A lysine, with an oppositely charged glutamate right beside it, sits in a loop of our target, a homing endonuclease from Caudoviricetes. This loop, the helix after it and several nearby strands form the site facing an antibody Fv.

Target sequence: MIVFRIEHPNGDGVWFKRDGTSRKAFIKDFVDNDIKGWLSCCKEYSYLRKYFSKTEWSKYSNKGCVISVYSAKDVKQYYDRSKNHTHLIFHPETAKLIKQLKI

Starting heavy and light chains: VH: QVQLVQSGAEVKKPGASVKVSCKASGYIIEEYRMNWMRQAPGQGLEWMGWILGPVDLTTYADKFQGRVTFTLDTSISTAYMELSRLRSDDTAVYYCARIVSGDEDALDYWGQGTLVTVSS VL: DVVMTQSPLSLPVTLGQPASISCRSSQSLLMNNVNDDLHWYLQKPGQSPQLLIYLVSNRFSGVPDRFSGSGSGTDFTLKISRVEAEDVGVYYCMQKFNHRATFGQGTKLEIK

Backbone model:
């Protein structure tokens, strides 16, 4: 499956909330160990582009963030009860990085 | 607001090529996956593939691989589908359609269709 | 390739009566625990297709509540609780797992 993820240059994600809370890919201590090592993503580029505000996109661009495109073998949905939110997640060990786009 | 307007009907001979245009308004064309479908007279819908501009990704249904090409001209917000080596069984109405704004990959806006007739 | 099979292919219905259309996939659409990527479209006579139901059971904006979708895995159903004259046309199911789409053959709904 082709999936899309915004990343810092070091590979860290920005996928917590639209309100600008934590910068970590996932909060390990508040997420079940069942998803330890999985990464947040979007199925569609258009949805990723709408996920963040214009101000947030400018901030990520200034930090050197990129949009990474993966061919992922292991993809699932995860319901985060603490945030009442469903995430699309993939496992990086079975995924291949296809491309990276500048923001 | 969102609108997809396709080019007019075309009549072609076998062995020729056809290029159908799909002009988008009300959104940024390259940000959304653009799908192409066709429908032969009296037949069902058939998916041909899609293009996503920012990543230079295209996918073609196996049946059309090697005969179809999708392109974008972002300067005029227009998608193109070119089908080569036309046969009489390529006679169909051709549609462009955009995915929904969510992560659901459903098709919410369709062009009006372009009739391509291939006859000797 | 995922094959989508619709039943029936022709559906004559009396006005005000219920209708049911079946769609079956050749393989489960729940692969990798992702939601069933199954959608329903209506093509009215002389028109482009329009989205009715997305992700099995979600009505698209402006779709009347007499339309409902259900199913999981390989078997999916579109129901119309009371058929109206404006419901005439051809109904298609579509799967789009891994961004590759396949349509069912279509079900032509007509008023008797």
């Amino acid at each position: 499956m082709i999936v899309f993820r915004i990343e810092h240059p070091n590979g860290d994600g920005v996928w917590f909330k639209r309100d600008g809370t934590s910068r970590k890919a996932f909060i390990k201590d508040f997420v079940d160990n069942d998803i330890k090592g999985w990464l947040s993503c979007c199925k569609e580029y258009s949805y990723l582009r709408k996920y963040f505000s214009k101000t947030e996109w400018s901030k990520y661009s200034n930090k050197g963030c990129v949009i990474s495109v993966y061919s992922a073998k292991d993809v699932k949905q995860y319901y985060d009860r603490s945030k009442n939110h469903t995430h699309l997640i993939f496992h990086p060990e079975t995924a291949k990085l296809i491309k990276q786009l500048k923001i | 607001q969102v609108q997809l307007v396709q080019s007019g009907a075309e009549v072609k001979k076998p062995g020729a090529s056809v290029k159908v245009s799909c002009k988008a308004s009300g959104y940024i064309i390259e940000e959304y996956r653009m799908n192409w479908m066709r429908q032969a007279p009296g037949q069902g819908l058939e998916w041909m593939g899609w293009i996503l501009g920012p990543v230079d990704l295209t996918t073609y249904a196996d049946k059309f691989q090697g005969r179809v090409t999708f392109t974008l001209d972002t300067s005029i917000s227009t998608a193109y589908m070119e089908l080569s080596r036309l046969r009489s069984d390529d006679t169909a109405v051709y549609y462009c359609a955009r995915i929904v704004s969510g992560d659901e990959d459903a098709l919410d806006y369709w062009g009006q269709g372009t009739l391509v007739t291939v006859s000797s | 390739d995922v094959v989508m099979t619709q039943s029936p292919l022709s559906l004559p219905v009396t006005l005000g009566q219920p209708a049911s259309i079946s769609c079956r996939s050749s393989q489960s659409l729940l692969m990798n625990n992702v939601n069933d990527d199954l959608h329903w479209y209506l093509q009215k006579p002389g028109q482009s297709p329009q989205l009715l139901i997305y992700l099995v059971s979600n009505r698209f904006s402006g779709v009347p509540d007499r339309f409902s979708g259900s199913g999981s895995g390989t078997d999916f159903t579109l129901k119309i609780s009371r058929v109206e004259a404006e419901d005439v046309g051809v109904y298609y199911c579509m799967q789009k797992f891994n961004h590759r789409a396949t349509f069912g053959q279509g079900t032509k709904l007509e008023i008797k």

Every structure and outcome here comes from computer prediction, and none from the bench. Numbering runs sequentially along each chain, without an antibody scheme. Each mutant is built on the best design so far and compared with it.

Following heavy-chain Y32W+P54W, predicted binding is reduced. Heavy-chain Tyr32 and Pro54 originally rest against the target helix, at Ser46 and Tyr45 respectively. Two tryptophans may crowd it, but the mutant cannot be placed reliably, so its contacts are unknown.

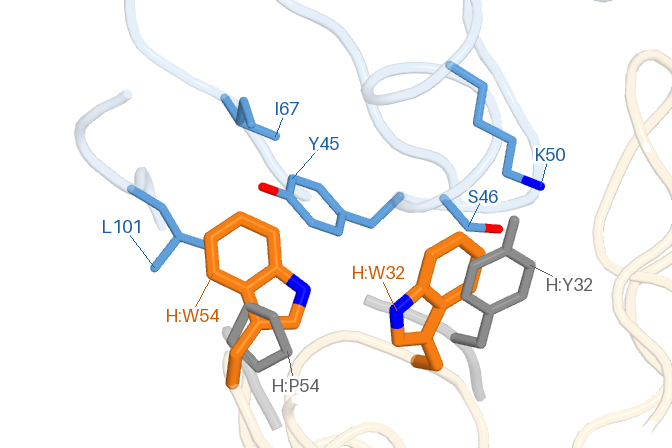
Heavy-chain Y32W+P54W near target Tyr45 and Ser46, with old side chains gray, new ones orange and target residues blue. The close-ups each come from a single predicted structure, whose polar contacts are dashed; the description keeps to bonds found in a majority of the models.

Heavy-chain Y32F+L52G makes for a worse predicted binder, with no trustworthy bound arrangement. One swap removes a hydroxyl, and the other deletes a side chain that lies against target Phe4 and Tyr45. Losing that hydrophobic cover is a plausible cost, though the two effects cannot be separated.

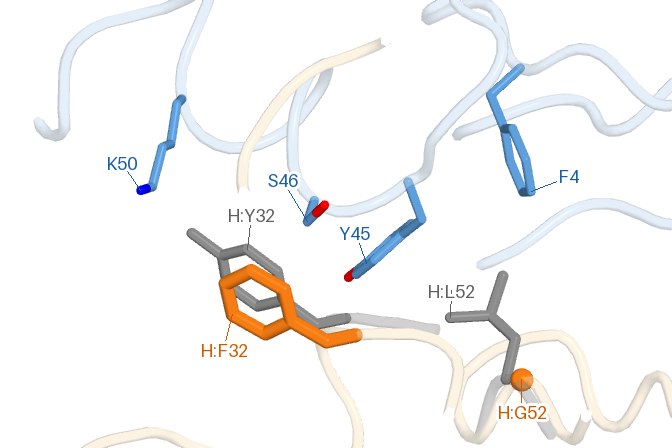
Heavy-chain Y32F+L52G with target Phe4, Tyr45, Ser46 and Lys50.

Modelled affinity after heavy-chain I99T + light-chain H99E stands below that of the starting design. Heavy-chain Ile99 leans on target Glu44, while light-chain His99 touches target Ile2 and Lys43 and hydrogen-bonds to the Ile2 backbone. The mutant's position is too uncertain to show what replaces these contacts.

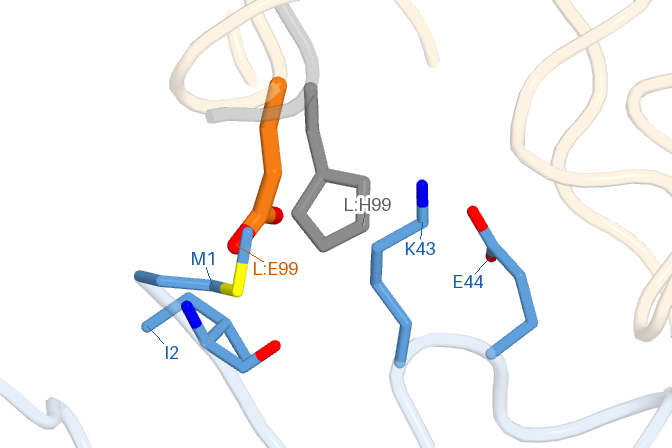
Light-chain H99E, overlaid on the earlier pose, with target Met1, Ile2, Lys43 and Glu44.

Following light-chain D37Y+K96N, predicted binding is enhanced. Light-chain Tyr37 trades the aspartate's salt bridge with target Lys43 for packing on that lysine and a hydrogen bond to target Gln77. Light-chain Lys96 has no consistent partner, whereas Asn96 hydrogen-bonds through its backbone to Lys43. Removing a positive charge near that lysine may also help. Both swaps are kept.

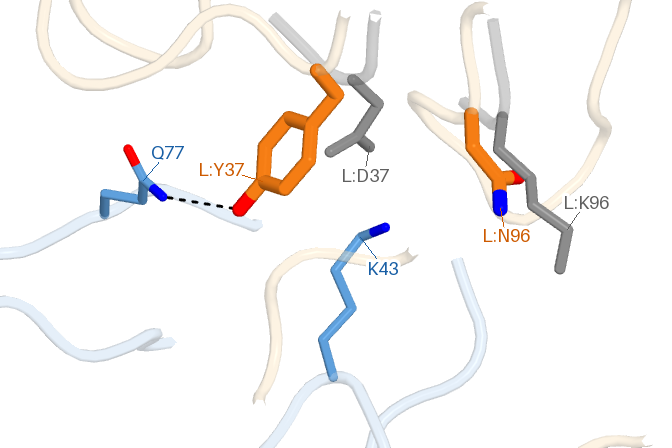
Light-chain D37Y+K96N with target Lys43 and Gln77.

Heavy-chain E31W+R33N is expected to make a worse binder. It removes the charges behind two salt bridges, heavy-chain Glu31 to target Arg49 and heavy-chain Arg33 to target Glu44. These pairs may help orient the antibody, which now has no dependable placement.

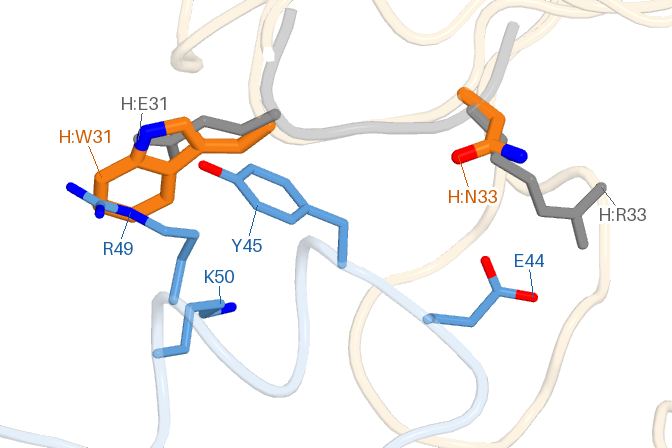
Heavy-chain E31W+R33N with target Glu44, Tyr45, Arg49 and Lys50.

Computed affinity after heavy-chain D105S + light-chain H99N stands above that of the best design so far. Heavy-chain Asp105 forms a salt bridge with target Lys43 but also sits near the like-charged Glu44. Serine hydrogen-bonds to both, probably relieving the repulsion. Light-chain Asn99 bonds to Lys43, giving up the histidine's bond to the target Ile2 backbone. Both swaps carry forward.

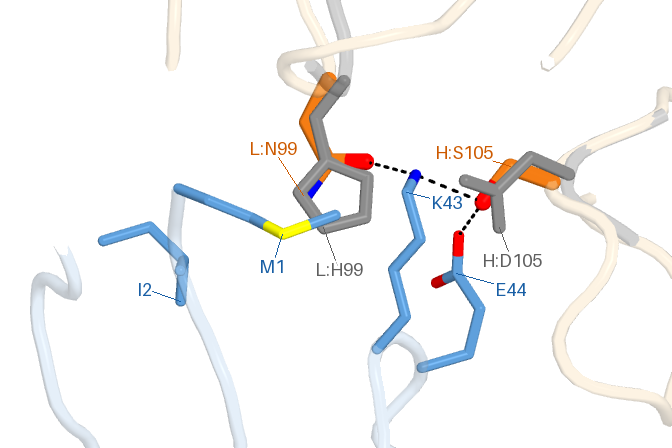
Heavy-chain D105S + light-chain H99N with target Met1, Ile2, Lys43 and Glu44.

Following heavy-chain Y32I + light-chain Y37D, predicted binding is sharply reduced. Heavy-chain Ile32 still meets target Ser46 but loses the packing and hydrogen bond that tyrosine makes with target Lys50 in this design. Light-chain Asp37 restores the salt bridge to target Lys43, a reminder that gaining a charge pair guarantees nothing.

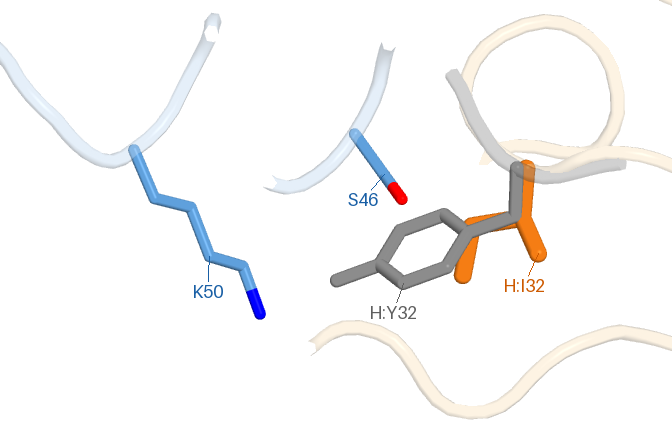
Heavy-chain Y32I with target Ser46 and Lys50.

Heavy-chain E31A+G102Y makes for a poorer modelled binder. Heavy-chain Ala31 keeps the backbone hydrogen bond with target Ser46 and still touches Arg49, but cannot form the salt bridge. Heavy-chain Tyr102 adds packing on target Tyr47, which glycine only grazes. The lost charge, the added bulk or both could be responsible.

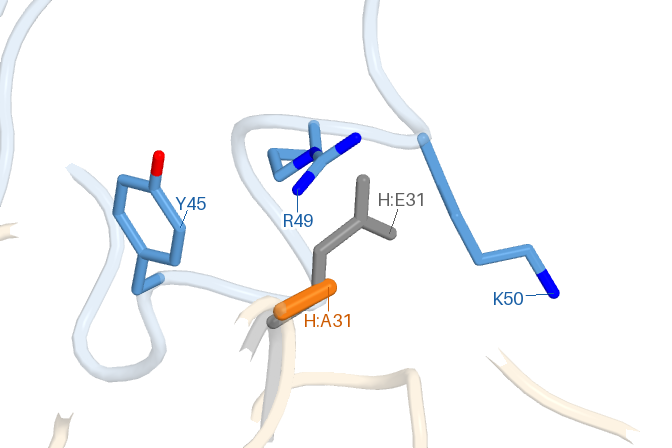
Heavy-chain E31A with target Tyr45, Arg49 and Lys50.

Predicted affinity after heavy-chain P54S rises above that of the best design so far. Serine sits against target Tyr45 as proline does, and heavy-chain Glu31 and Val55 now join it there. Without proline's rigid ring, the loop may settle more closely around the tyrosine. This swap is kept.

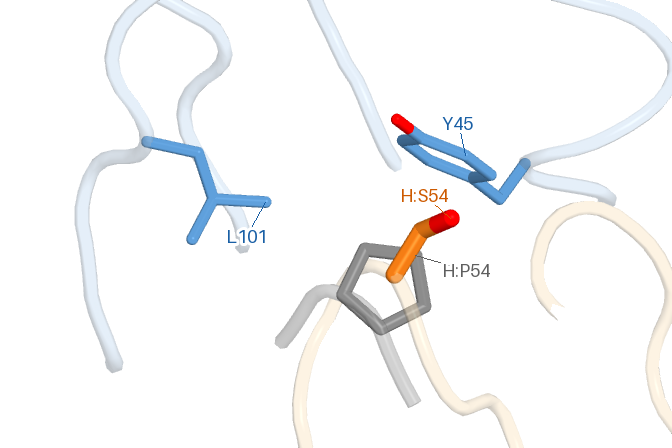
Heavy-chain P54S with target Tyr45 and Leu101.

Following light-chain F97D+N98D, computed binding is enhanced. Packing on target Met1 passes from light-chain Phe97 to the new Asp98, which also hydrogen-bonds to the Met1 backbone. Light-chain Asp97 only brushes Met1 and Lys43. Negative charge may suit the target's amino terminus and this nearby lysine. Both swaps stay.

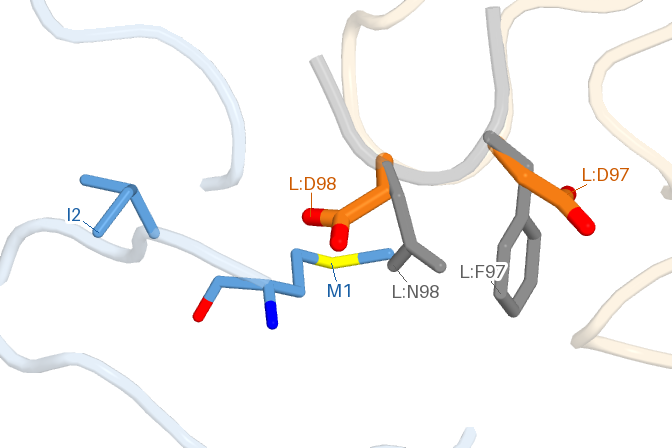
Light-chain F97D+N98D with target Met1 and Ile2.

Heavy-chain V55Y+S105R makes for a far worse predicted binder, whose position on the target is unresolved. Heavy-chain Val55 nestles among target Phe4, Tyr45, Val69 and Leu101, where tyrosine may not fit. Replacing heavy-chain Ser105 with arginine would put bulk and positive charge beside target Lys43. Either could be damaging.

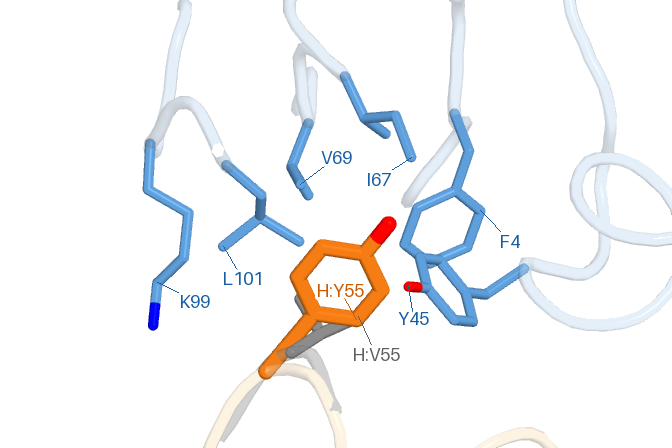
Heavy-chain V55Y, overlaid on the earlier pose, with target Phe4, Tyr45, Val69 and Leu101.

Expected affinity after heavy-chain G102A falls below that of the best design so far. Glycine and alanine both scarcely reach target Glu44 and Tyr47, so the contacts do not explain the loss. The loop may need glycine's small size or backbone freedom, which would also fit the earlier tyrosine swap here.

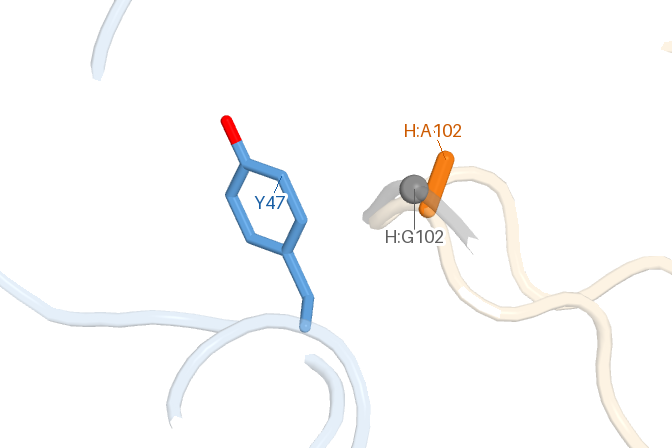
Heavy-chain G102A with target Tyr47.

Following heavy-chain S54K + light-chain M31P, modelled binding is reduced. Light-chain Met31 lies along target Val75, Lys76 and Gln77, while proline holds no lasting contact. Heavy-chain Lys54 still meets target Tyr45, but heavy-chain Val55 no longer does. Lost packing at either spot may outweigh the contacts gained elsewhere.

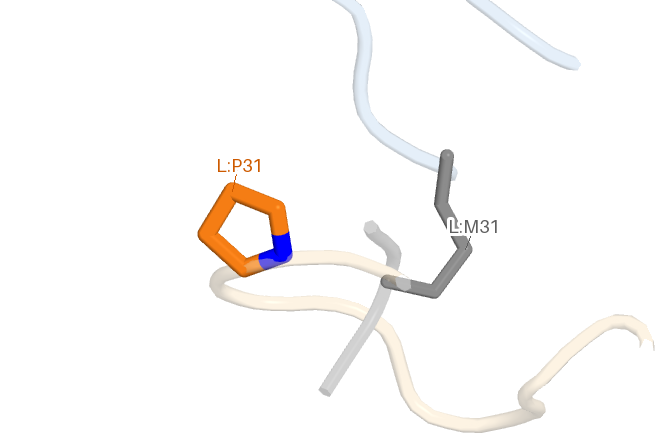
Light-chain M31P, with the old binder overlaid on the new pose and no target residue close enough to draw.

Heavy-chain Y32V+S105T is predicted to make a much worse binder. Heavy-chain Val32 hardly reaches target Ser46, on which the tyrosine rests. Heavy-chain Thr105 presses against target Lys43 but lacks serine's hydrogen bonds to Lys43 and Glu44.

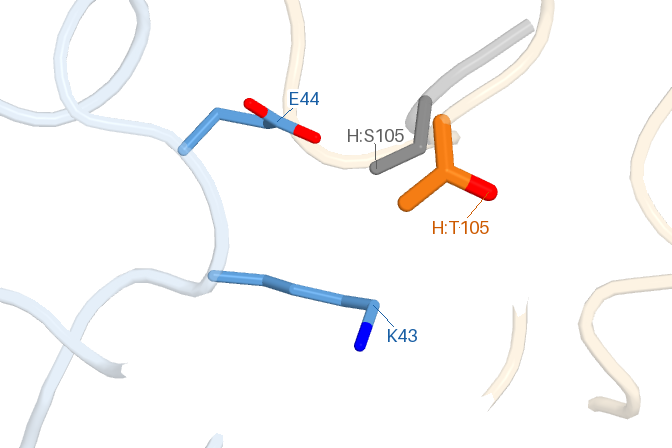
Heavy-chain S105T, from the paired mutant, with target Lys43 and Glu44.

Computed affinity after heavy-chain S105T alone stands below that of the best design so far. The hydrogen bonds to target Lys43 and Glu44 again disappear, and light-chain Asp97 takes over from Asn96 in making a backbone bond to Lys43. Threonine's extra methyl may turn its hydroxyl away from these partners. The loss is milder than with the pair, suggesting that heavy-chain Y32V carries its own cost.

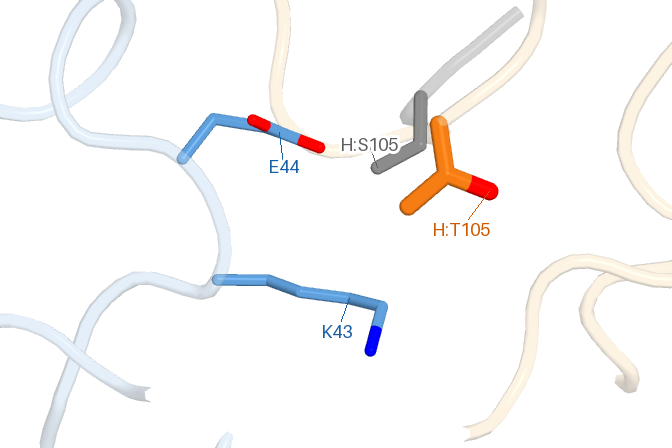
Heavy-chain S105T alone, with target Lys43 and Glu44.

The best design overall combines heavy-chain P54S+D105S with light-chain D37Y+K96N+F97D+N98D+H99N. It is predicted to bind far better than the start, and its interface is modelled with confidence.

Final sequences: VH: QVQLVQSGAEVKKPGASVKVSCKASGYIIEEYRMNWMRQAPGQGLEWMGWILGSVDLTTYADKFQGRVTFTLDTSISTAYMELSRLRSDDTAVYYCARIVSGDESALDYWGQGTLVTVSS VL: DVVMTQSPLSLPVTLGQPASISCRSSQSLLMNNVNDYLHWYLQKPGQSPQLLIYLVSNRFSGVPDRFSGSGSGTDFTLKISRVEAEDVGVYYCMQNDDNRATFGQGTKLEIK

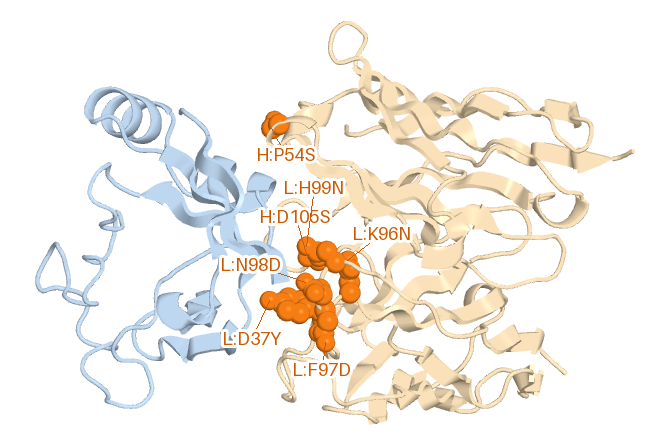
The whole final complex, with the target pale blue, the binder pale orange and side chains that differ from the start as orange spheres.

Around target Lys43 and Glu44, the predictions favor compact, neutral hydrogen-bonding side chains: heavy-chain Ser105 and light-chain Asn99. Light-chain Tyr37 and Asn96 also meet the lysine, heavy-chain Asp103 holds the loop's backbone, and heavy-chain Arg33 pairs with the glutamate. Along the target helix, they favor an acid at heavy-chain 31, tyrosine at 32, serine at 54 and glycine at 102. Medium-sized hydrophobic residues, heavy-chain Leu52 and Val55, cover target Phe4 and Tyr45. Light-chain Met31 covers the target strand from Val75 to Gln77, and light-chain aspartates at 97 and 98 sit by the target's amino terminus.

The clearest things to avoid, because each is tested alone, are proline at heavy-chain 54, alanine at 102 and threonine at 105. With less certainty, since the swaps come in pairs, the predictions also disfavor replacing heavy-chain Tyr32, adding bulk at heavy-chain 54 or 55, stripping away hydrophobic cover, and removing the salt bridges to target Glu44 and Arg49.